The target is small ribosomal subunit protein uS4.

Target sequence: MGDPRKLRNKYERPKKLWDVDRLRHDKALESEYGLKNMRELWRATAELKKYRREARRLLSLTDEERKDDAKKILTKLAKFGILKDGSVLDDVLSLEVRAVLERRLQTMVLRKGLALTSAQSRQLITHGFIAVNNKIVTRPGYLVSVAEESVLSHARPIELQSKVVEDKPPTPAEKPEVKVEEPAS

Starting binder sequence: NEEEEEKKEIREYMEKKSKEFVEYAEEFMEEQEENGYNEEDIEAFEEVAADFYSQMGNLYERLLQ

Modelled complex:
């Protein structure tokens, strides 16, 4: 459909040719956060767009109509450290994808000093050397909550008989998953 | 020259990222089939796709200049 009224809010094409700067910005983000490819950036962007769409919807409602739903989204984003406690719905509209990327396990491992580079962080995570609350997490894109920040640690790769079984796909456990045993022998 | 170097950079980016976007779209559709249709996820994906295609179109126009 070519009706301008239908398209003005969603799919309006940019008229300015600053996309070279954007291209370089995206390449810099991919490099800065050690993303394997752009799919990881697009997944983070999709999550952000879901939050922004919900916030826009809630801002069109009266305070009474949105009270519970606004609390839910703000509490969720604060739980993951994407927003600060006490933030408002307008702050959701100002979020950038960096706010989501900073909460990836790969990034948090680097920020906490458990790895020296984003590449090393990714390797440590995928090889099972990182634990969250004493449970091994092998997914670099796992979002670390504020509560989980203090329980990030190196898993102990000890006598090796306690390694996670590699045959089982390292399913992103929405919760606990495979745990490296401490040296129990 | 500088303009031709920039166009080469744009061309390489477009080729590589278009391939990656096709893979992303395929994985998204597989996840929807596996986990069930979710309208919020689909709308978010469509916005990402529209933005990607807009970016590619703008870059393509620059190559034609």
């Amino acid at each position: 459909m070519g009706d301008p009224r239908k398209l003005r809010n969603k799919y309006e094409r940019p008229k300015k040719l600053w996309d070279v700067d954007r291209l370089r910005h995206d390449k810099a983000l991919e490099s800065e956060y050690g993303l394997k490819n752009m799919r990881e950036l697009w997944r983070a962007t999709a999550e952000l767009k879901k939050y922004r769409r919900e916030a826009r919807r809630l801002l069109s409602l009266t305070d009474e109509e949105r009270k519970d739903d606004a609390k839910k989204i703000l509490t969720k984003l604060a739980k993951f450290g994407i927003l600060k406690d006490g933030s408002v719905l307008d702050d959701v509209l100002s979020l950038e994808v960096r706010a989501v990327l900073e909460r990836r396990l790969q990034t948090m491992v680097l920020r906490k000093g458990l790895a020296l580079t984003s590449a090393q962080s990714r390797q440590l995570i995928t090889h099972g050397f990182i634990a969250v609350n004493n449970k091994i997490v092998t997914r670099p894109g796992y979002l670390v909550s504020v509560a989980e920040e203090s329980v990030l640690s190196h898993a102990r790769p000890i006598e090796l008989q306690s390694k996670v079984v590699e045959d089982k796909p390292p399913t992103p456990a929405e919760k606990p998953e495979v745990k490296v045993e401490e040296p129990a022998s | 020259n500088e303009e031709e170097e920039e166009k080469k950079e744009i061309r390489e980016y477009m080729e590589k990222k278009s391939k990656e976007f096709v893979e992303y779209a395929e994985e998204f559709m597989e996840e929807q089939e596996e986990n069930g249709y979710n309208e919020e996820d689909i709308e978010a994906f469509e916005e990402v796709a529209a933005d990607f295609y807009s970016q590619m179109g703008n870059l393509y126009e620059r190559l034609l200049q």

All structures and binding outcomes here are computed predictions, and none has been tested by experiment.

## Mutant 1: Q55Y

What happens when Q55, in the binder's second helix, becomes tyrosine?

Result: Predicted affinity rises. The glutamine rests against target R22. Tyrosine keeps that contact and adds hydrogen bonds to target D26 and the backbone of target L23. Its ring offers a broad packing surface and carries a hydroxyl farther out, which probably explains the gain. This mutant becomes the working design.

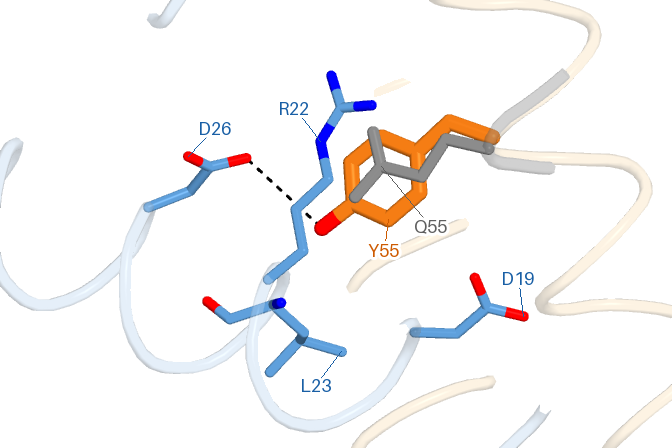
Q55Y beside target D19, R22, L23 and D26, with the old side chain gray, the new one orange and target residues blue, as in all close-ups. These views use one predicted model apiece and draw its polar contacts as dashes; the text goes by what most predictions agree on, which may be fewer bonds.

## Mutant 2: I10T and E20L

How does the binder respond to I10T and E20L, both in its first helix?

Result: The calculation strongly disfavors the pair. In the working design, I10 only grazes target L23, while E20 lies against target N37 and W42 and hydrogen-bonds to the backbone of target M38. Leucine would remove a possible repulsion from nearby target E30, but its side chain cannot make that hydrogen bond. The mutant has no reliable placement on the target, and either replacement could be responsible.

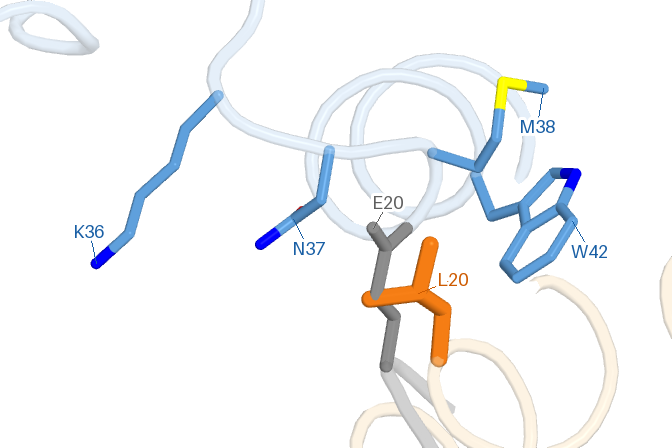
E20L near target K36, N37, M38 and W42.

## Mutant 3: E6K, E20H and E43D

What follows from combining E6K and E20H in the first helix with E43D in the second?

Result: This mutant is much less likely to bind, by the model, and its position on the target is unresolved. Lysine puts a positive charge where E6 brushes target V20 and R24. Histidine may not reproduce the bond from E20 to the target backbone, and aspartate shortens the side chain that forms a salt bridge with target R53. These effects cannot be separated.

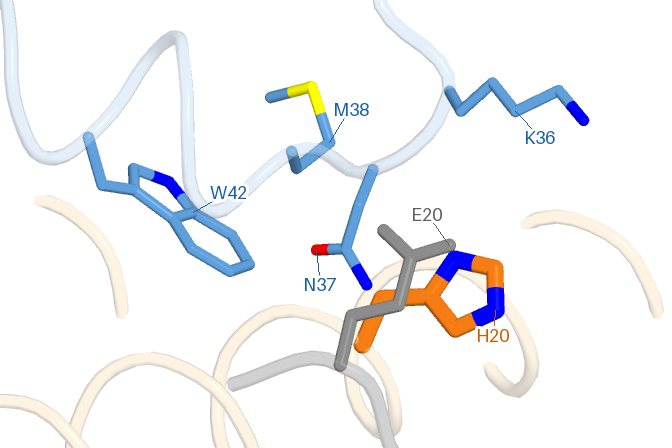
E20H near target K36, N37, M38 and W42.

## Mutant 4: E9D

What does shortening the binder's E9 to aspartate do?

Result: Predicted affinity falls sharply. From the first helix, E9 lies across target L23 and forms salt bridges with target R24 and K27. Aspartate has the same charge but is one methylene shorter, and the model finds no dependable arrangement for the complex. Reach therefore seems to matter here as well as charge.

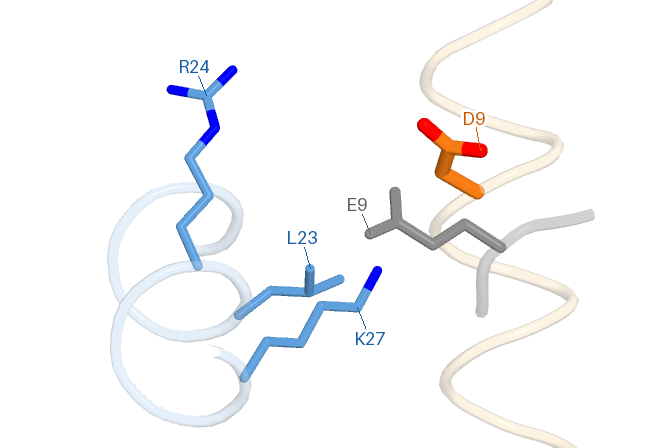
E9D with target L23, R24 and K27.

## Mutant 5: E40K, V48A and E61S

How do E40K, V48A and E61S act together in the binder's second helix?

Result: They are predicted to destabilize the complex greatly, leaving no trustworthy docked structure. V48 normally nestles among target W42, T45, A46 and K49, a space alanine would fill less well. Serine gives up the salt bridge from E61 to target K15, and lysine at 40 brings a like charge near target K50. Any of these could contribute.

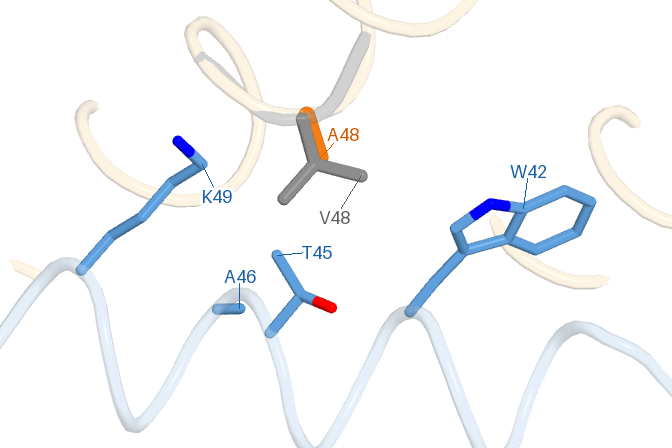
V48A among target W42, T45, A46 and K49.

## Mutant 6: E20K, E27M and E47D

What is the effect of making E20K, E27M and E47D at once?

Result: The mutant is heavily disfavored by the calculation, which cannot place it with confidence. In the working design, E20 bonds to the backbone of target M38, E27 pairs with target R39 and R43, and E47 pairs with target K49 and R53. The replacements reverse, remove and pull back those negative charges, respectively. A poorer match to this basic surface is a plausible cause, though no replacement is tested alone.

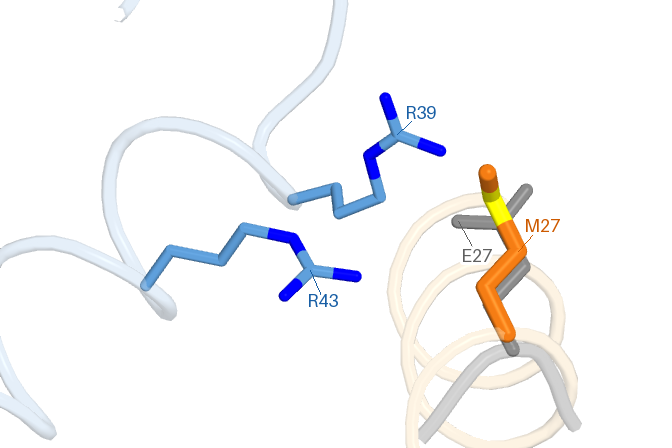
E27M next to target R39 and R43.

## Mutant 7: E23Q

What happens when E23, in the binder's first helix, becomes glutamine?

Result: Binding becomes far less likely, by the model, and no convincing complex emerges. Glutamine keeps the size of glutamate while dropping its charge. Since E23 makes only glancing contact with target N37, the contacts do not explain so large an effect.

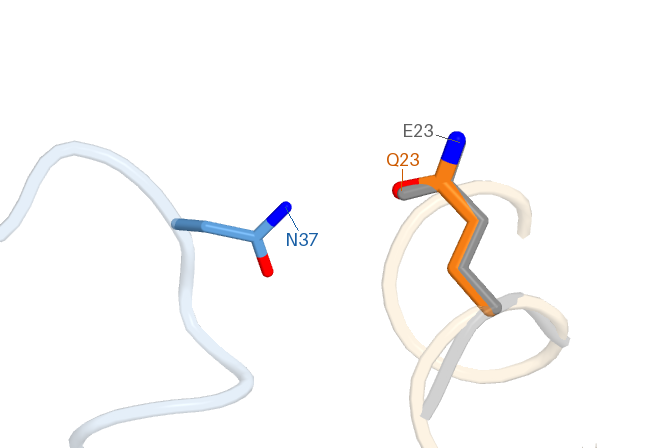
E23Q beside target N37.

## Mutant 8: I10V and F52V

How does the binder fare with the smaller side chains of I10V and F52V?

Result: Predicted affinity drops steeply, and the binding geometry becomes uncertain. I10 is at the fringe of target L23, whereas F52, in the second helix, presses against target W42. Valine lacks the reach and flat face of an aromatic ring, so lost packing on the tryptophan is a reasonable suspect. A contribution from I10V cannot be excluded.

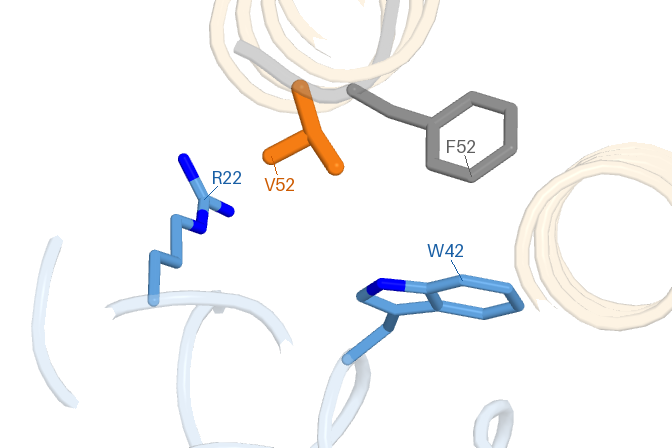
F52V near target R22 and W42.

## Mutant 9: Y13W and E31D

What do Y13W and E31D change in the binder's first helix?

Result: The pair is predicted to destabilize the complex. Tryptophan covers target L23 and K27 as tyrosine does, but the shorter D31 loses the salt bridge to target R43. The binder also shifts: its E9 gives up target L23 and the bridge to R24, while its E23 and Y55 gain contact with target R39 and L23, respectively. The lost bridges may outweigh the new packing, and either replacement could drive the shift.

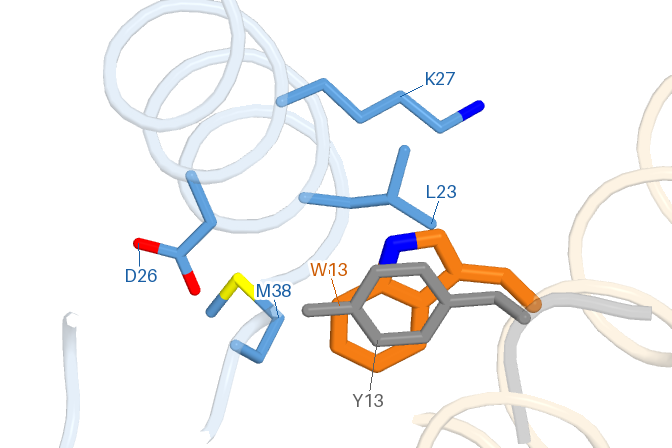
Y13W with target L23, D26, K27 and M38.

## Mutant 10: D51Y

What comes of placing tyrosine at position 51 in the binder's second helix?

Result: The calculation disfavors it by a wide margin. D51 forms a salt bridge with target R22, and the mutant yields no credible bound structure. Tyrosine is both neutral and much bulkier, so lost charge pairing, crowding or both may be at work.

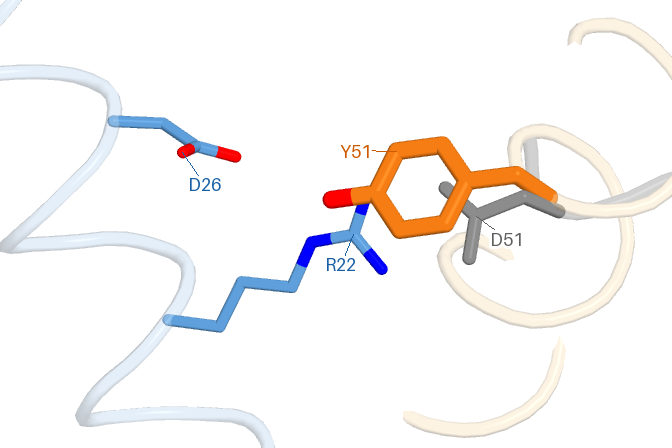
D51Y near target R22 and D26.

## Mutant 11: E40V

How does valine compare with glutamate at binder position 40?

Result: Predicted affinity falls. V40 packs against target K50, which E40 only skims, but at the far end of the interface binder E9 loses contact with target L23. The extra packing may not make up for that loss, or for removing a negative charge near a lysine.

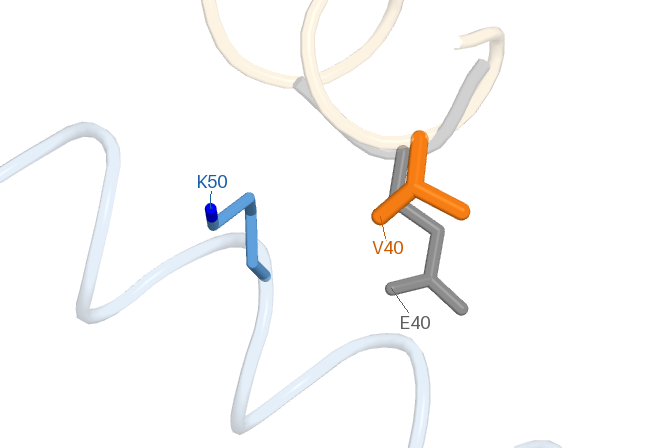
E40V beside target K50.

## Mutant 12: E6M

What does E6M do near the start of the binder's first helix?

Result: It makes binding much less likely, by the model, with no well-defined placement. E6 sits only lightly against target V20 and R24. Losing an acid near the arginine could matter, but such faint contacts do not account for the size of the change.

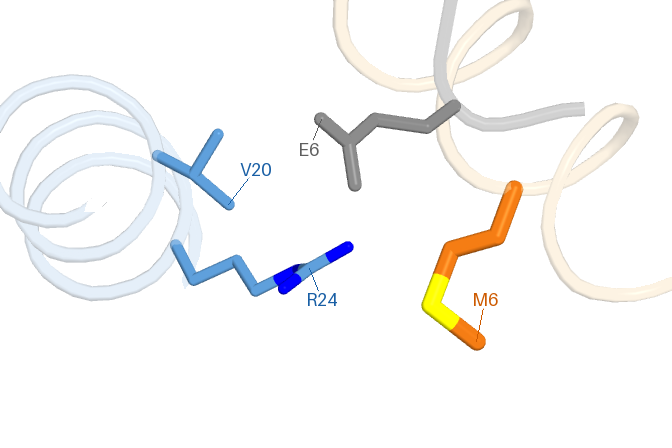
E6M near target V20 and R24.

## Mutant 13: K17A

What happens when K17, in the binder's first helix, is trimmed to alanine?

Result: The replacement is favored by the calculation. Alanine gives up the lysine's salt bridge to target E30 but still touches target M38, and binder Y13 and E20 now pack against that methionine too. Meanwhile, binder E20 and Y24 lose their packing on target N37 and R43, respectively. The small side chain may let the helix settle around M38, repaying those losses. K17A joins Q55Y in the working design.

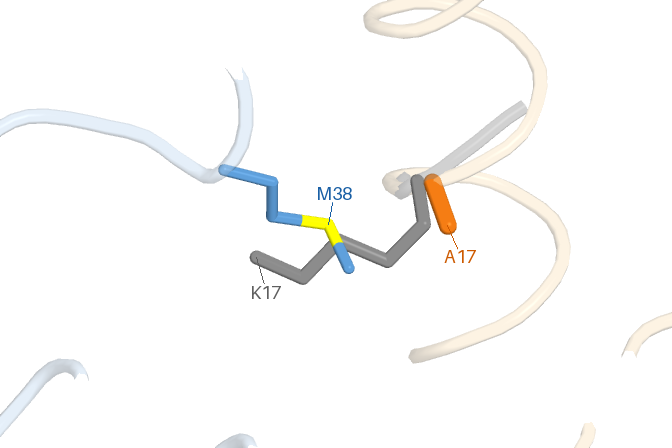
K17A beside target M38.

## Mutant 14: F21W, E27K and F45M

How does the working design respond to F21W, E27K and F45M?

Result: Predicted affinity falls a long way. W21 still meets target W42, and position 45 has no lasting target contact before or after. K27, however, scarcely reaches target R39 and R43, with which E27 forms salt bridges. Binder A44 and V48 also lose target A46 and W42, respectively, though L59 gains target V20. Charge reversal beside the arginines is a likely contributor, but it is not isolated.

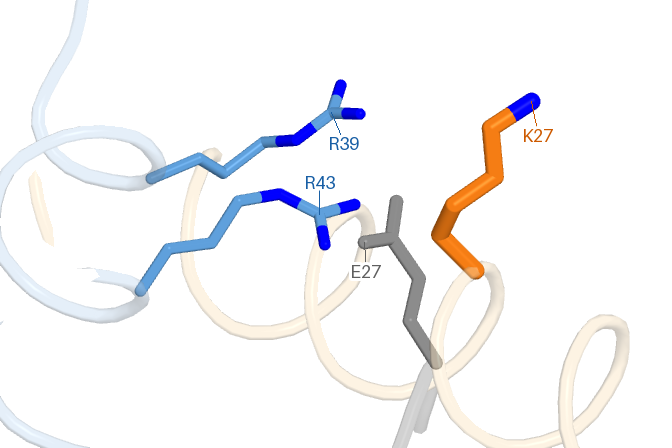
E27K next to target R39 and R43.

## Mutant 15: E26K and E43L

What results from E26K in the binder's first helix and E43L in its second?

Result: Together they are predicted to stabilize the complex. Position 26 makes no consistent target contact in either form. L43 gives up the salt bridge to target R53 but keeps the packing, perhaps because leucine suits the hydrocarbon portion of arginine. Binder E23 also gains contact with target R39. Neither replacement can be credited alone, and both enter the working design.

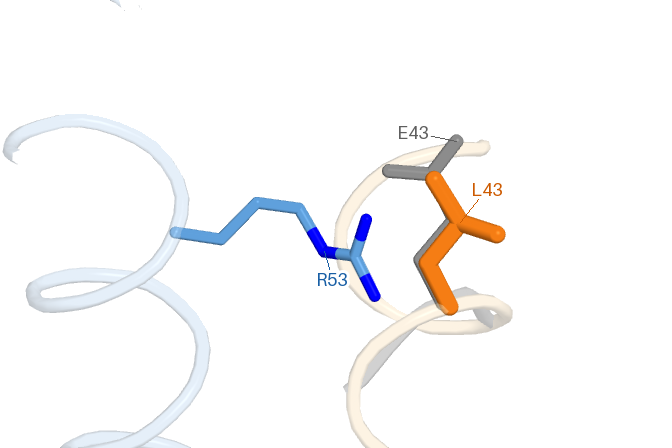
E43L beside target R53.

## Mutant 16: E23Q, Y37K and E40D

What is the combined effect of E23Q, E40D and the loop replacement Y37K?

Result: The binder is more likely to bind, by the model, and all three are kept. Q23 rests on target R39 just as E23 does, and position 37 still has no stable target contact. D40 lightly touches target K50, and the proximity of E40 to target E54 is gone, but binder D41 now approaches the like-charged target E47. These contacts do not clearly explain the gain. E23Q is strongly disfavored by the calculation in mutant 7, so its effect appears to depend on the surrounding sequence.

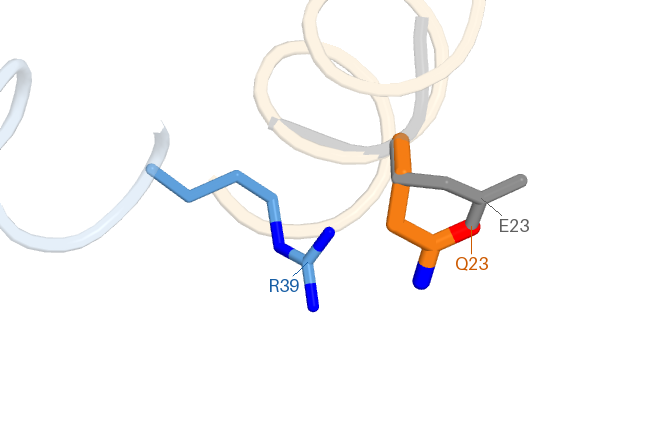
E23Q beside target R39.

## What the predictions favor

The best design is mutant 16, carrying K17A, E23Q, E26K, Y37K, E40D, E43L and Q55Y. Its predicted affinity is far above that of the starting binder, and its interface is modelled with confidence.

Final binder sequence: NEEEEEKKEIREYMEKASKEFVQYAKEFMEEQEENGKNEDDILAFEEVAADFYSYMGNLYERLLQ

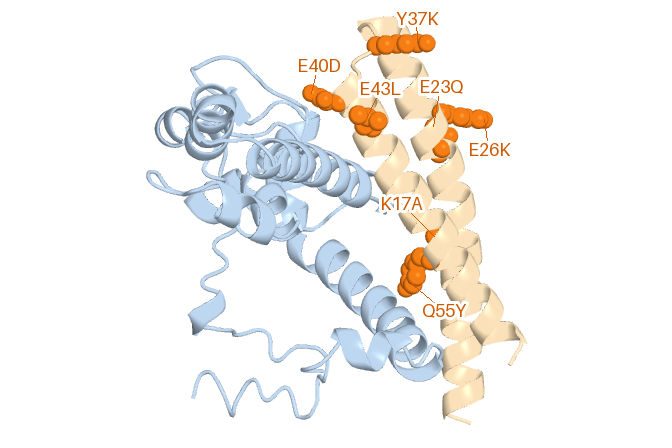
The whole final complex, with the target pale blue, the binder pale orange and side chains that differ from the start as orange spheres.

The predictions favor a nonpolar core bordered by acids. Binder F21, Y24, V48 and F52 gather around target W42. Replacements on their own support a small side chain at binder position 17, against target M38, and a tyrosine at 55, which packs and hydrogen-bonds around target D19, R22 and L23.

Among the acids, the clearest preferences are for the long glutamate at binder position 9, facing target R24 and K27, and aspartate at 51, facing target R22. The best design also keeps E20 bonded to the backbone of target M38, E27 and E31 at the target's R39 and R43 patch, and E47 at target R53, although these are varied only in combinations. Leucine is accepted at binder position 43.

The calculations argue against shortening E9, putting a bulky neutral residue at 51, or replacing the peripheral E6 with methionine or E40 with valine. More tentatively, they discourage shrinking V48 or F52 and placing a positive charge opposite the target's arginines.